The target was a type II toxin-antitoxin system RelE/ParE family toxin from Methanosarcinales.

Target sequence: MTYRVVTTPRFEKETKVLFKKDPVLFNRFKKAATSIRDNPECGKPLRNVLKGYRRVHVGHFVLIYEIDGDNNIITLVSFTHHDKAY

Starting nanobody, numbered sequentially rather than by an antibody scheme: QVQLQESGGGLVQAGGSLRLSCAASGSISSFPAMGWYRQAPGKEREFVATIYYMGSTEYADSVKGRFTISRDNAKNTVYLQMNSLKPEDTAVYYCAVSKALLPDSEEDIDYWGQGTQVTVSS

Structure prediction before any mutation:
């Protein structure tokens, strides 16, 4: 019943240096990912070219993810400063 | 498919130290979370330590300050340095890797090692 939160190689590449340099941000991110795991529809659904994805804010960053309800998988897709997300 | 092989276990006096190694048959950089679990006789397997892909670590309260997890990506190896060992640390220690970022339970673990015995005598 519990969702499994997975990443992509792109997500890990985008975030490796950022989370290494900012442990507080990493902890905030983990709390957000846990909230998504426990309530996958908590993020705002996105439209147009990003239809099917959802987003939450983590500090000045946008965490974009998608839900595979058939397999109970949440895939974390990107973690981008909100100035670059739009 | 990844195979994990632990080594470095053994018999040690209380207050002593051991260093466990876990060699992987594949790049460990493809796993966002790697860690150690342990199982004492008659008990459930319990979390010991995790290291994340960017180097952050987490520890069970019972080992915090005494155990240190680390990794060497070039050698595809994860380590557990265990200092100030106590008899209650006696267990089979398992290396674990997960494609899940939040491996809160055993079911989140994708690959387990076969285990290495650590016995701490008083």
């Amino acid at each position: 019943m519990t969702y499994r939160v997975v990443t992509t190689p792109r997500f890990e590449k985008e975030t490796k240096v950022l989370f290494k340099k900012d442990p507080v941000l990493f902890n905030r991110f983990k709390k957000a990912a846990t909230s998504i795991r426990d309530n996958p529809e908590c993020g705002k659904p996105l439209r147009n070219v990003l239809k099917g994805y959802r987003r939450v804010h983590v500090g000045h960053f946008v965490l974009i993810y998608e839900i595979d309800g058939d397999n109970n998988i949440i895939t974390l897709v990107s973690f981008t400063h909100h100035d670059k997300a739009y | 498919q990844v195979q994990l092989q632990e080594s470095g276990g053994g018999l040690v006096q209380a207050g002593g130290s051991l260093r466990l190694s876990c060699a992987a048959s594949g790049s460990i950089s493809s796993f966002p979370a790697m860690g150690w679990y342990r199982q004492a006789p008659g008990k459930e397997r319990e979390f010991v330590a995790t290291i994340y892909y960017m180097g952050s670590t987490e520890y069970a309260d019972s080992v915090k300050g005494r155990f240190t997890i680390s990794r060497d990506n070039a050698k595809n190896t994860v380590y557990l340095q265990m200092n100030s060992l106590k008899p209650e640390d006696t267990a089979v220690y398992y290396c674990a890797v997960s494609k899940a970022l939040l491996p809160d339970s055993e079911e989140d673990i994708d690959y387990w090692g076969q285990g290495t015995q650590v016995t701490v005598s008083s």

All structures and effects on binding here were computed predictions, not measurements.

With S98Q in place in the binder's CDR3, predicted binding fell. S98 had only grazed R4, on a strand of the target, and the longer glutamine found no stable contact at all. So small a change in contacts didn't really explain the drop, though the position may suit a small side chain. The starting design remained the parent sequence.

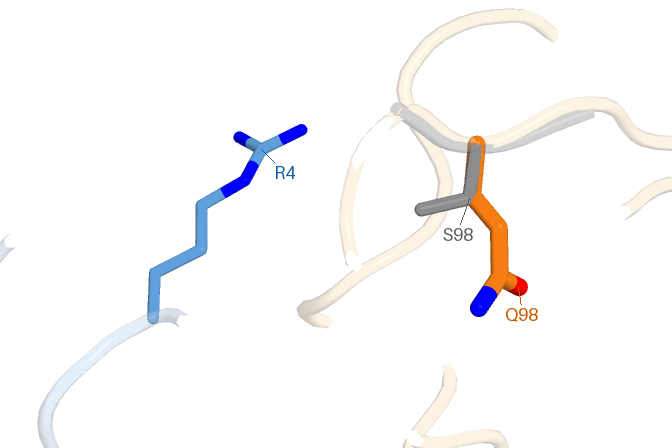
S98Q beside target R4, with the old side chain in gray, the new one in orange and the target in blue. Dashes in these pictures mark polar contacts in a single prediction; some don't hold up in repeat predictions, and the text doesn't count them.

So here's the deal with the A100D variant: it was predicted to bind the target better. In CDR3, A100 had simply rested against target R4. The aspartate kept that packing and added a salt bridge to R4 and a hydrogen bond to the backbone of target V5. Binder S98 and the backbone of binder D108 also gained hydrogen bonds to R4, suggesting that the new negative charge helped organize the loop around the arginine. This variant became the parent sequence.

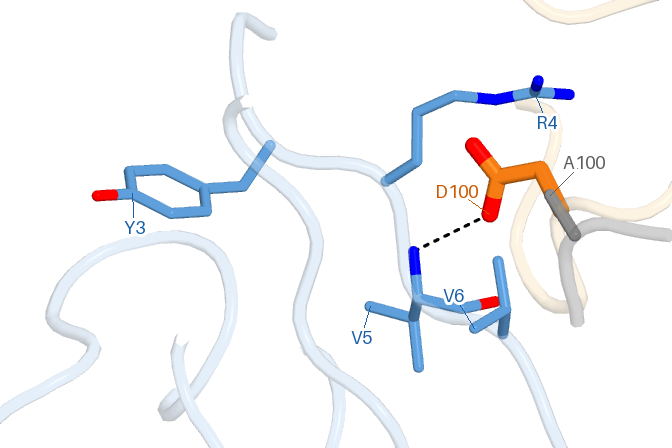
A100D with target residues Y3, R4, V5 and V6.

For Y52F with D104N, modelled binding to the target was steady. In CDR2, phenylalanine lay against target F26 as the tyrosine had. In CDR3, the neutral asparagine still touched target R37 but gave up the salt bridge. Binder L102 traded contacts with target V5 and T34 for packing against K30 and a backbone hydrogen bond to R37. The hydroxyl and the charge looked dispensable together, although one swap could have offset the other. Neither was kept.

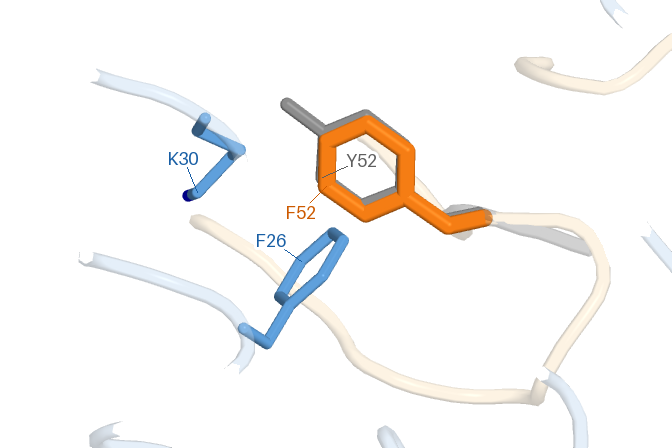
Y52F next to target F26 and K30.

The predicted effect of M54N plus L102T on binding was strongly negative. M54, in CDR2, had nestled among the target's helical residues K16, F19, K20 and F26. Asparagine hydrogen-bonded to the F19 backbone but no longer reached K20. In CDR3, L102 had covered target V5, A33 and T34, whereas threonine kept only A33 and added a backbone hydrogen bond to R37. Binder S98 and D108 also lost their bonds to target R4. Shorter polar side chains probably buried too little nonpolar surface, but the cost couldn't be divided between the swaps.

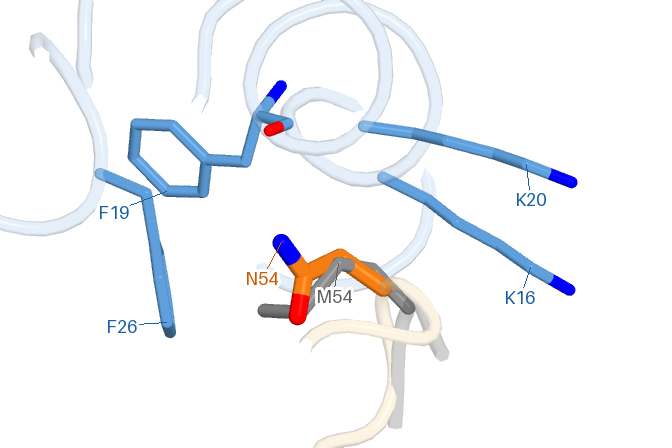
M54N among target K16, F19, K20 and F26.

Computationally, the binder carrying M54Y bound much less favorably than the parent sequence. Tyrosine still met target K16, F19 and F26 but missed K20, and its binder neighbors Y52 and S56 both came away from F26. Farther off, binder L102 exchanged target T34 for K30. My reading was that a rigid ring couldn't settle where the flexible methionine had, and disturbed the CDR2 packing around it.

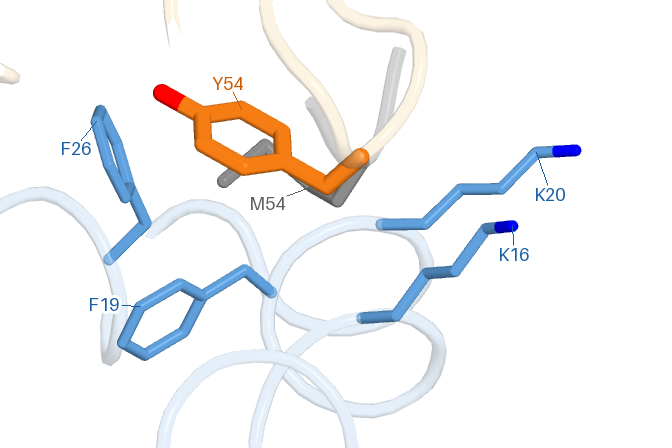
M54Y with target residues K16, F19, K20 and F26.

Owing to Y53R, the modelled complex weakened sharply. This CDR2 tyrosine had lain along target E12 and K16 while hydrogen-bonding to T15. Arginine formed a salt bridge with E12 and a hydrogen bond to target T7, but left T15 and K16, and binder M54 lost its hold on target K16, K20 and F26. New contacts from binder Y52, L101 and L102 didn't make up the difference. The attractive charge pair apparently came at the price of more valuable packing next door.

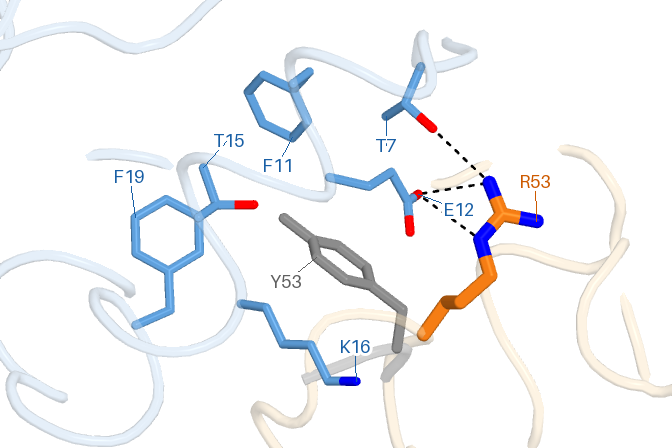
Y53R alongside target T7, E12, T15 and K16.

With D110Y in place, computed binding fell steeply. D110, in CDR3, had formed a salt bridge with target R4, which the tyrosine hardly reached. The damage spread, as binder D100 lost its own salt bridge to R4 and binder S98 and D108 lost their hydrogen bonds to it. That suggested D110 held the arginine where the rest of the loop could engage it.

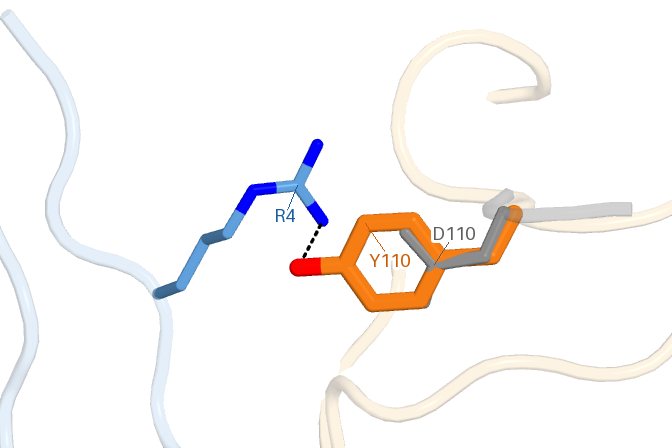
D110Y near target R4.

The variant combining Y52G and D104E was predicted to bind the target far worse. In the parent sequence, Y52 leaned on target F26 and D104 paired with target R37. Glycine removed the ring and allowed more backbone freedom, while glutamate kept the charge on a longer arm. The binder couldn't be placed reliably, so there were no new contacts to interpret. Losing the aromatic packing was a plausible cause, but neither swap was tried alone.

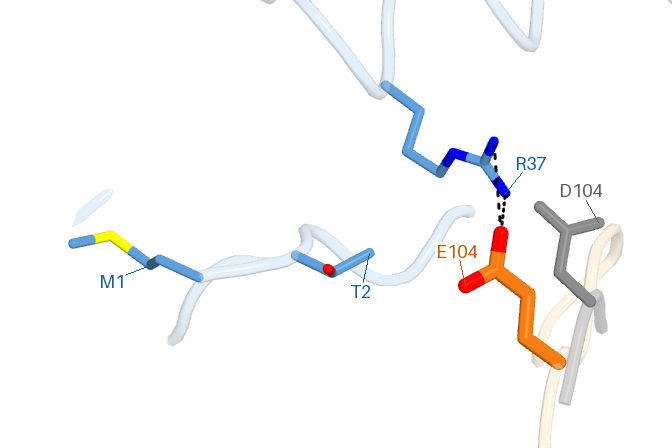
D104E with target M1, T2 and R37.

For P32Y with L101T, expected binding was much lower. P32, in CDR1, had only brushed target T7 and E12. L101, in CDR3, had made a backbone-to-backbone hydrogen bond with target V5 while its side chain sat against target F29. No trustworthy bound arrangement emerged for this variant. A bulky tyrosine might have crowded the interface, or a small polar threonine might have covered F29 poorly, and the pair left both possibilities open.

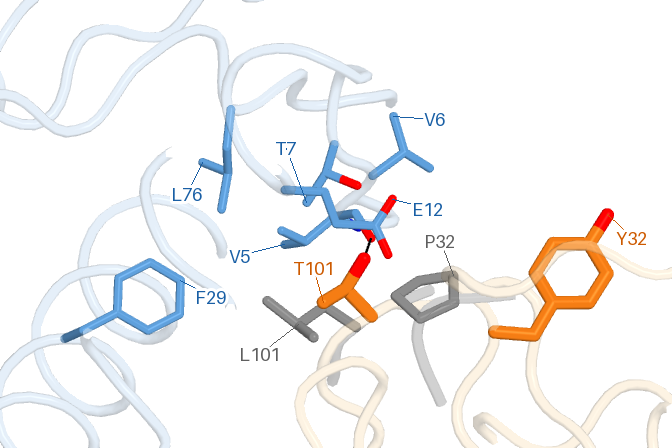
L101T and P32Y with target residues including V5, T7, E12 and F29.

The effect of D110H on predicted binding was heavily negative. Histidine did stay in contact with target R4, but a mostly neutral ring is no substitute for a carboxylate in a salt bridge. The bridge from binder D100 and the hydrogen bond from binder S98 to R4 disappeared as well. Merely touching the arginine seemed insufficient at this position.

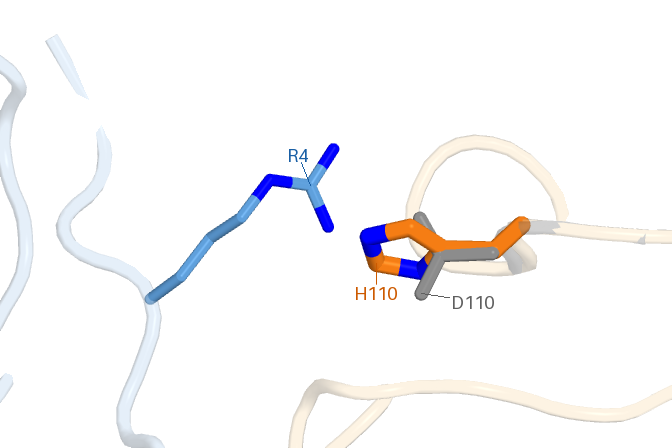
D110H beside target R4.

Computationally, the binder carrying D110W compared very unfavorably with the parent sequence. Tryptophan made no lasting contact with the target, and binder S98, D100 and D108 lost their polar links to target R4. Tyrosine, histidine and tryptophan had now failed in much the same way, pointing to a need for the negative charge. All were also larger than aspartate, so bulk may have contributed.

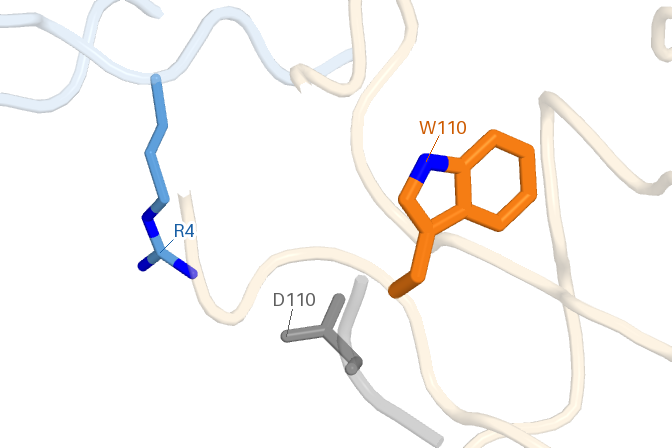
D110W and target residue R4.

Owing to S56Y and E58Q together, both in CDR2, the complex was predicted to weaken. S56 had touched just target F26. Tyrosine spread over target F19, K20, P23 and F26 and hydrogen-bonded to the backbones of F19 and K20. Meanwhile, glutamine reduced the E58 salt bridge with target K30 to a glancing contact, and binder M54 lost target K20. The wider footprint may have been outweighed by the missing charge pair, or the tyrosine may itself have competed with M54.

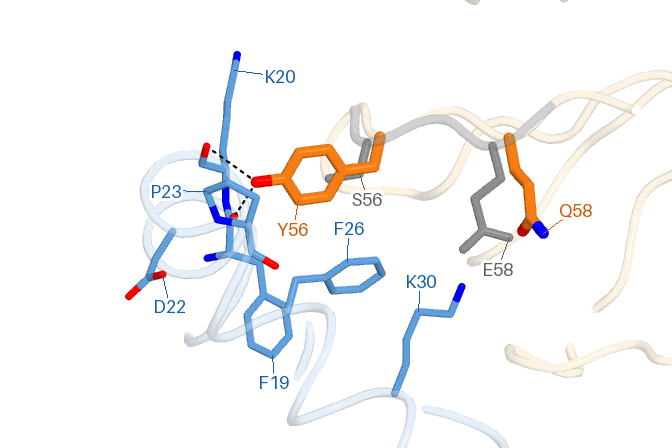
S56Y and E58Q with target F19, K20, P23, F26 and K30.

With Y53R and M54Y both in place, predicted binding dropped a long way. The original residues had together covered target E12, T15, K16, F19, K20 and F26, and with their replacements the binder's position was too uncertain to assign contacts. Each swap had already done badly alone, and there was no sign that either compensated for the other.

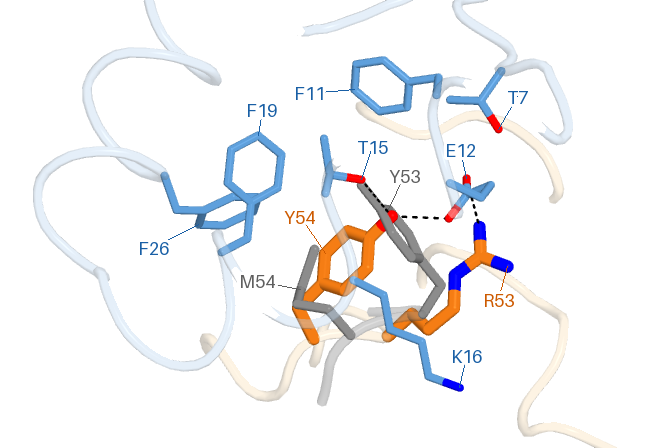
Y53R and M54Y near target E12, T15, K16, F19 and F26.

Here's the deal with the M54Y plus D104P variant: it bound the target far worse in the prediction. It gave up both the methionine that had fitted between target K16, F19, K20 and F26 and the aspartate that had paired with target R37, and it yielded no dependable docking geometry. Proline could have strained CDR3, but M54Y was already very costly alone, so the proline's share stayed unknown.

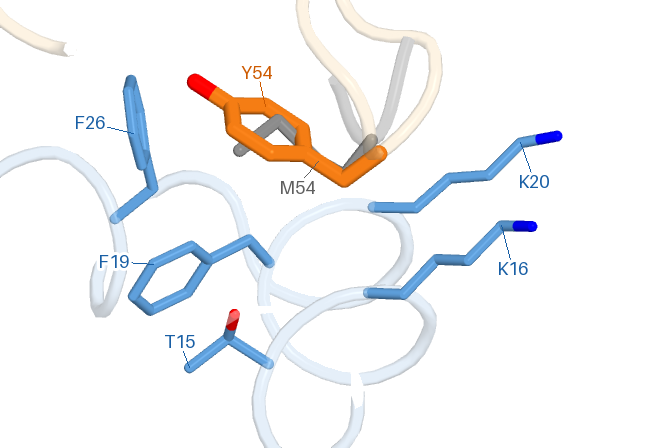
M54Y with target T15, K16, F19, K20 and F26.

For Y53H, computed binding to the target was far lower. Histidine retained an aromatic ring, but a smaller and more polar one, and the resulting complex was too doubtful to show what it touched. Taken with Y53R, this suggested that the site depended on tyrosine's particular shape, with a broad ring against target E12 and K16 and enough reach to hydrogen-bond to T15.

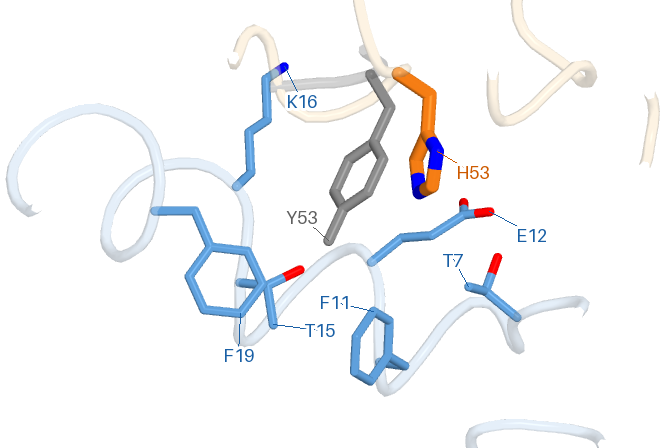
Y53H among target residues including E12, T15 and K16.

The modelled effect of L101I with D108S on binding was positive. Isoleucine preserved the backbone hydrogen bond to target V5 and the contact with F29, and added packing against target V5 and T7. Serine, also in CDR3, kept the backbone hydrogen bond to target R4 that D108 had made, so that bond didn't need an acidic side chain. Binder L102 additionally picked up target K30 and R37. A beta-branched isoleucine may have fitted better alongside the target strand, though neither swap could be credited alone. Both joined A100D in the new parent sequence.

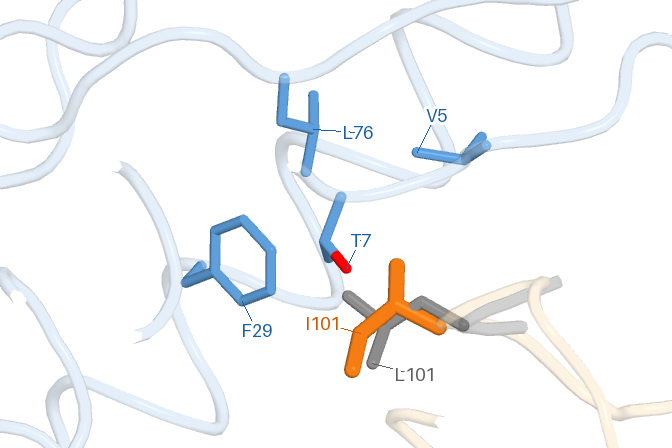
L101I with target V5, T7, F29 and L76.

Computationally, the binder carrying M54L bound less favorably than this updated parent sequence. Leucine kept target K16, F19 and F26 but, like asparagine and tyrosine before it, lost K20. Binder S56 also slipped off target F26, and the salt bridge between binder D100 and target R4 vanished for no obvious local reason. Being hydrophobic apparently wasn't enough, and methionine's long, unbranched chain probably mattered too.

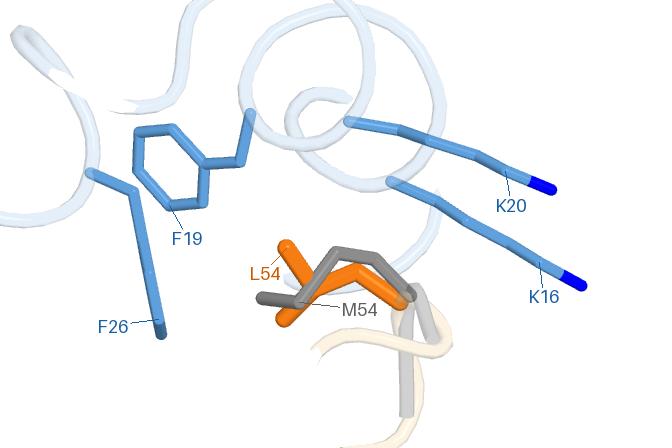
M54L next to target K16, F19, K20 and F26.

Owing to D100M, the predicted complex weakened greatly. Methionine still lay against target R4 but made neither the salt bridge nor the hydrogen bond to the target V5 backbone. Binder S108 lost its backbone bond to R4, and binder L102 lost target R37. This mirrored A100D and supported the idea that the carboxylate's polar interactions were what made position 100 valuable.

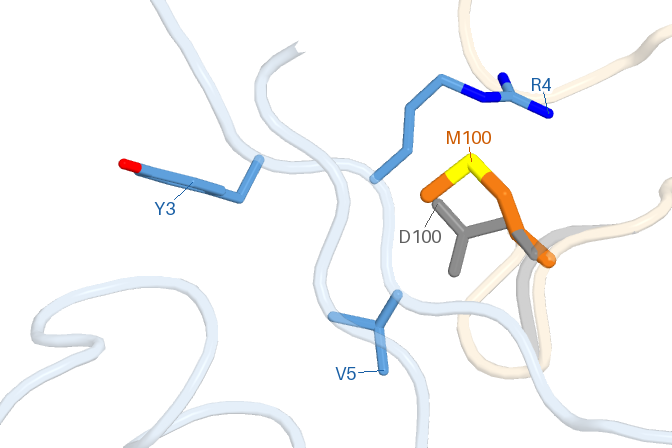
D100M with target Y3, R4 and V5.

The best design overall carried A100D, L101I and D108S. It was predicted to bind far better than the starting nanobody, and its interface was modelled with confidence.

Final sequence: QVQLQESGGGLVQAGGSLRLSCAASGSISSFPAMGWYRQAPGKEREFVATIYYMGSTEYADSVKGRFTISRDNAKNTVYLQMNSLKPEDTAVYYCAVSKDILPDSEESIDYWGQGTQVTVSS

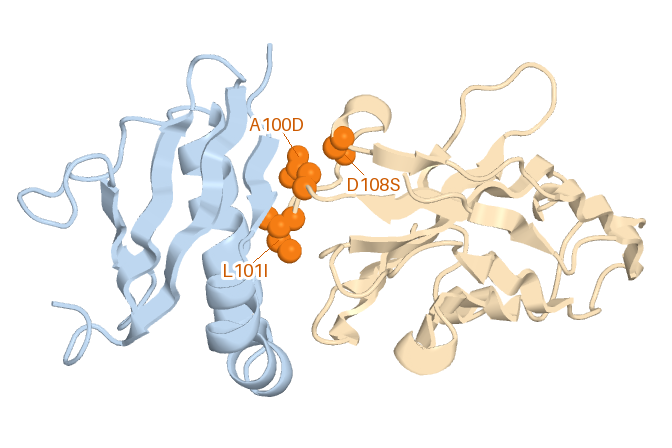
The whole final complex, with the target in pale blue, the binder in pale orange and the side chains changed by A100D, L101I and D108S as orange spheres.

What the predictions favored against this target was, first, an acidic CDR3 site around target R4, with aspartate at binder positions 100 and 110. Small serines at 98 and 108 suited that site, the latter bonding through its backbone. Beside it, they favored aliphatic residues: binder I101 pairing with the backbone of target V5 and covering T7 and F29, and binder L102 lying against the target helix from K30 to R37.

In CDR2, the preferred residues were tyrosine at 53 for target E12, T15 and K16, and flexible methionine at 54 for target K16, F19, K20 and F26. The case for a ring at binder position 52 facing target F26, and for glutamate at 58 facing target K30, was softer because it rested on paired swaps. The salt bridge from binder D104 to target R37 looked negotiable, at least alongside Y52F.

The predictions argued against rings at binder position 110, nonpolar residues at 100, glutamine at 98, and even seemingly mild replacements at 53 or 54. They also gave no reward for a new salt bridge or a wider footprint when it came with lost packing around binder M54.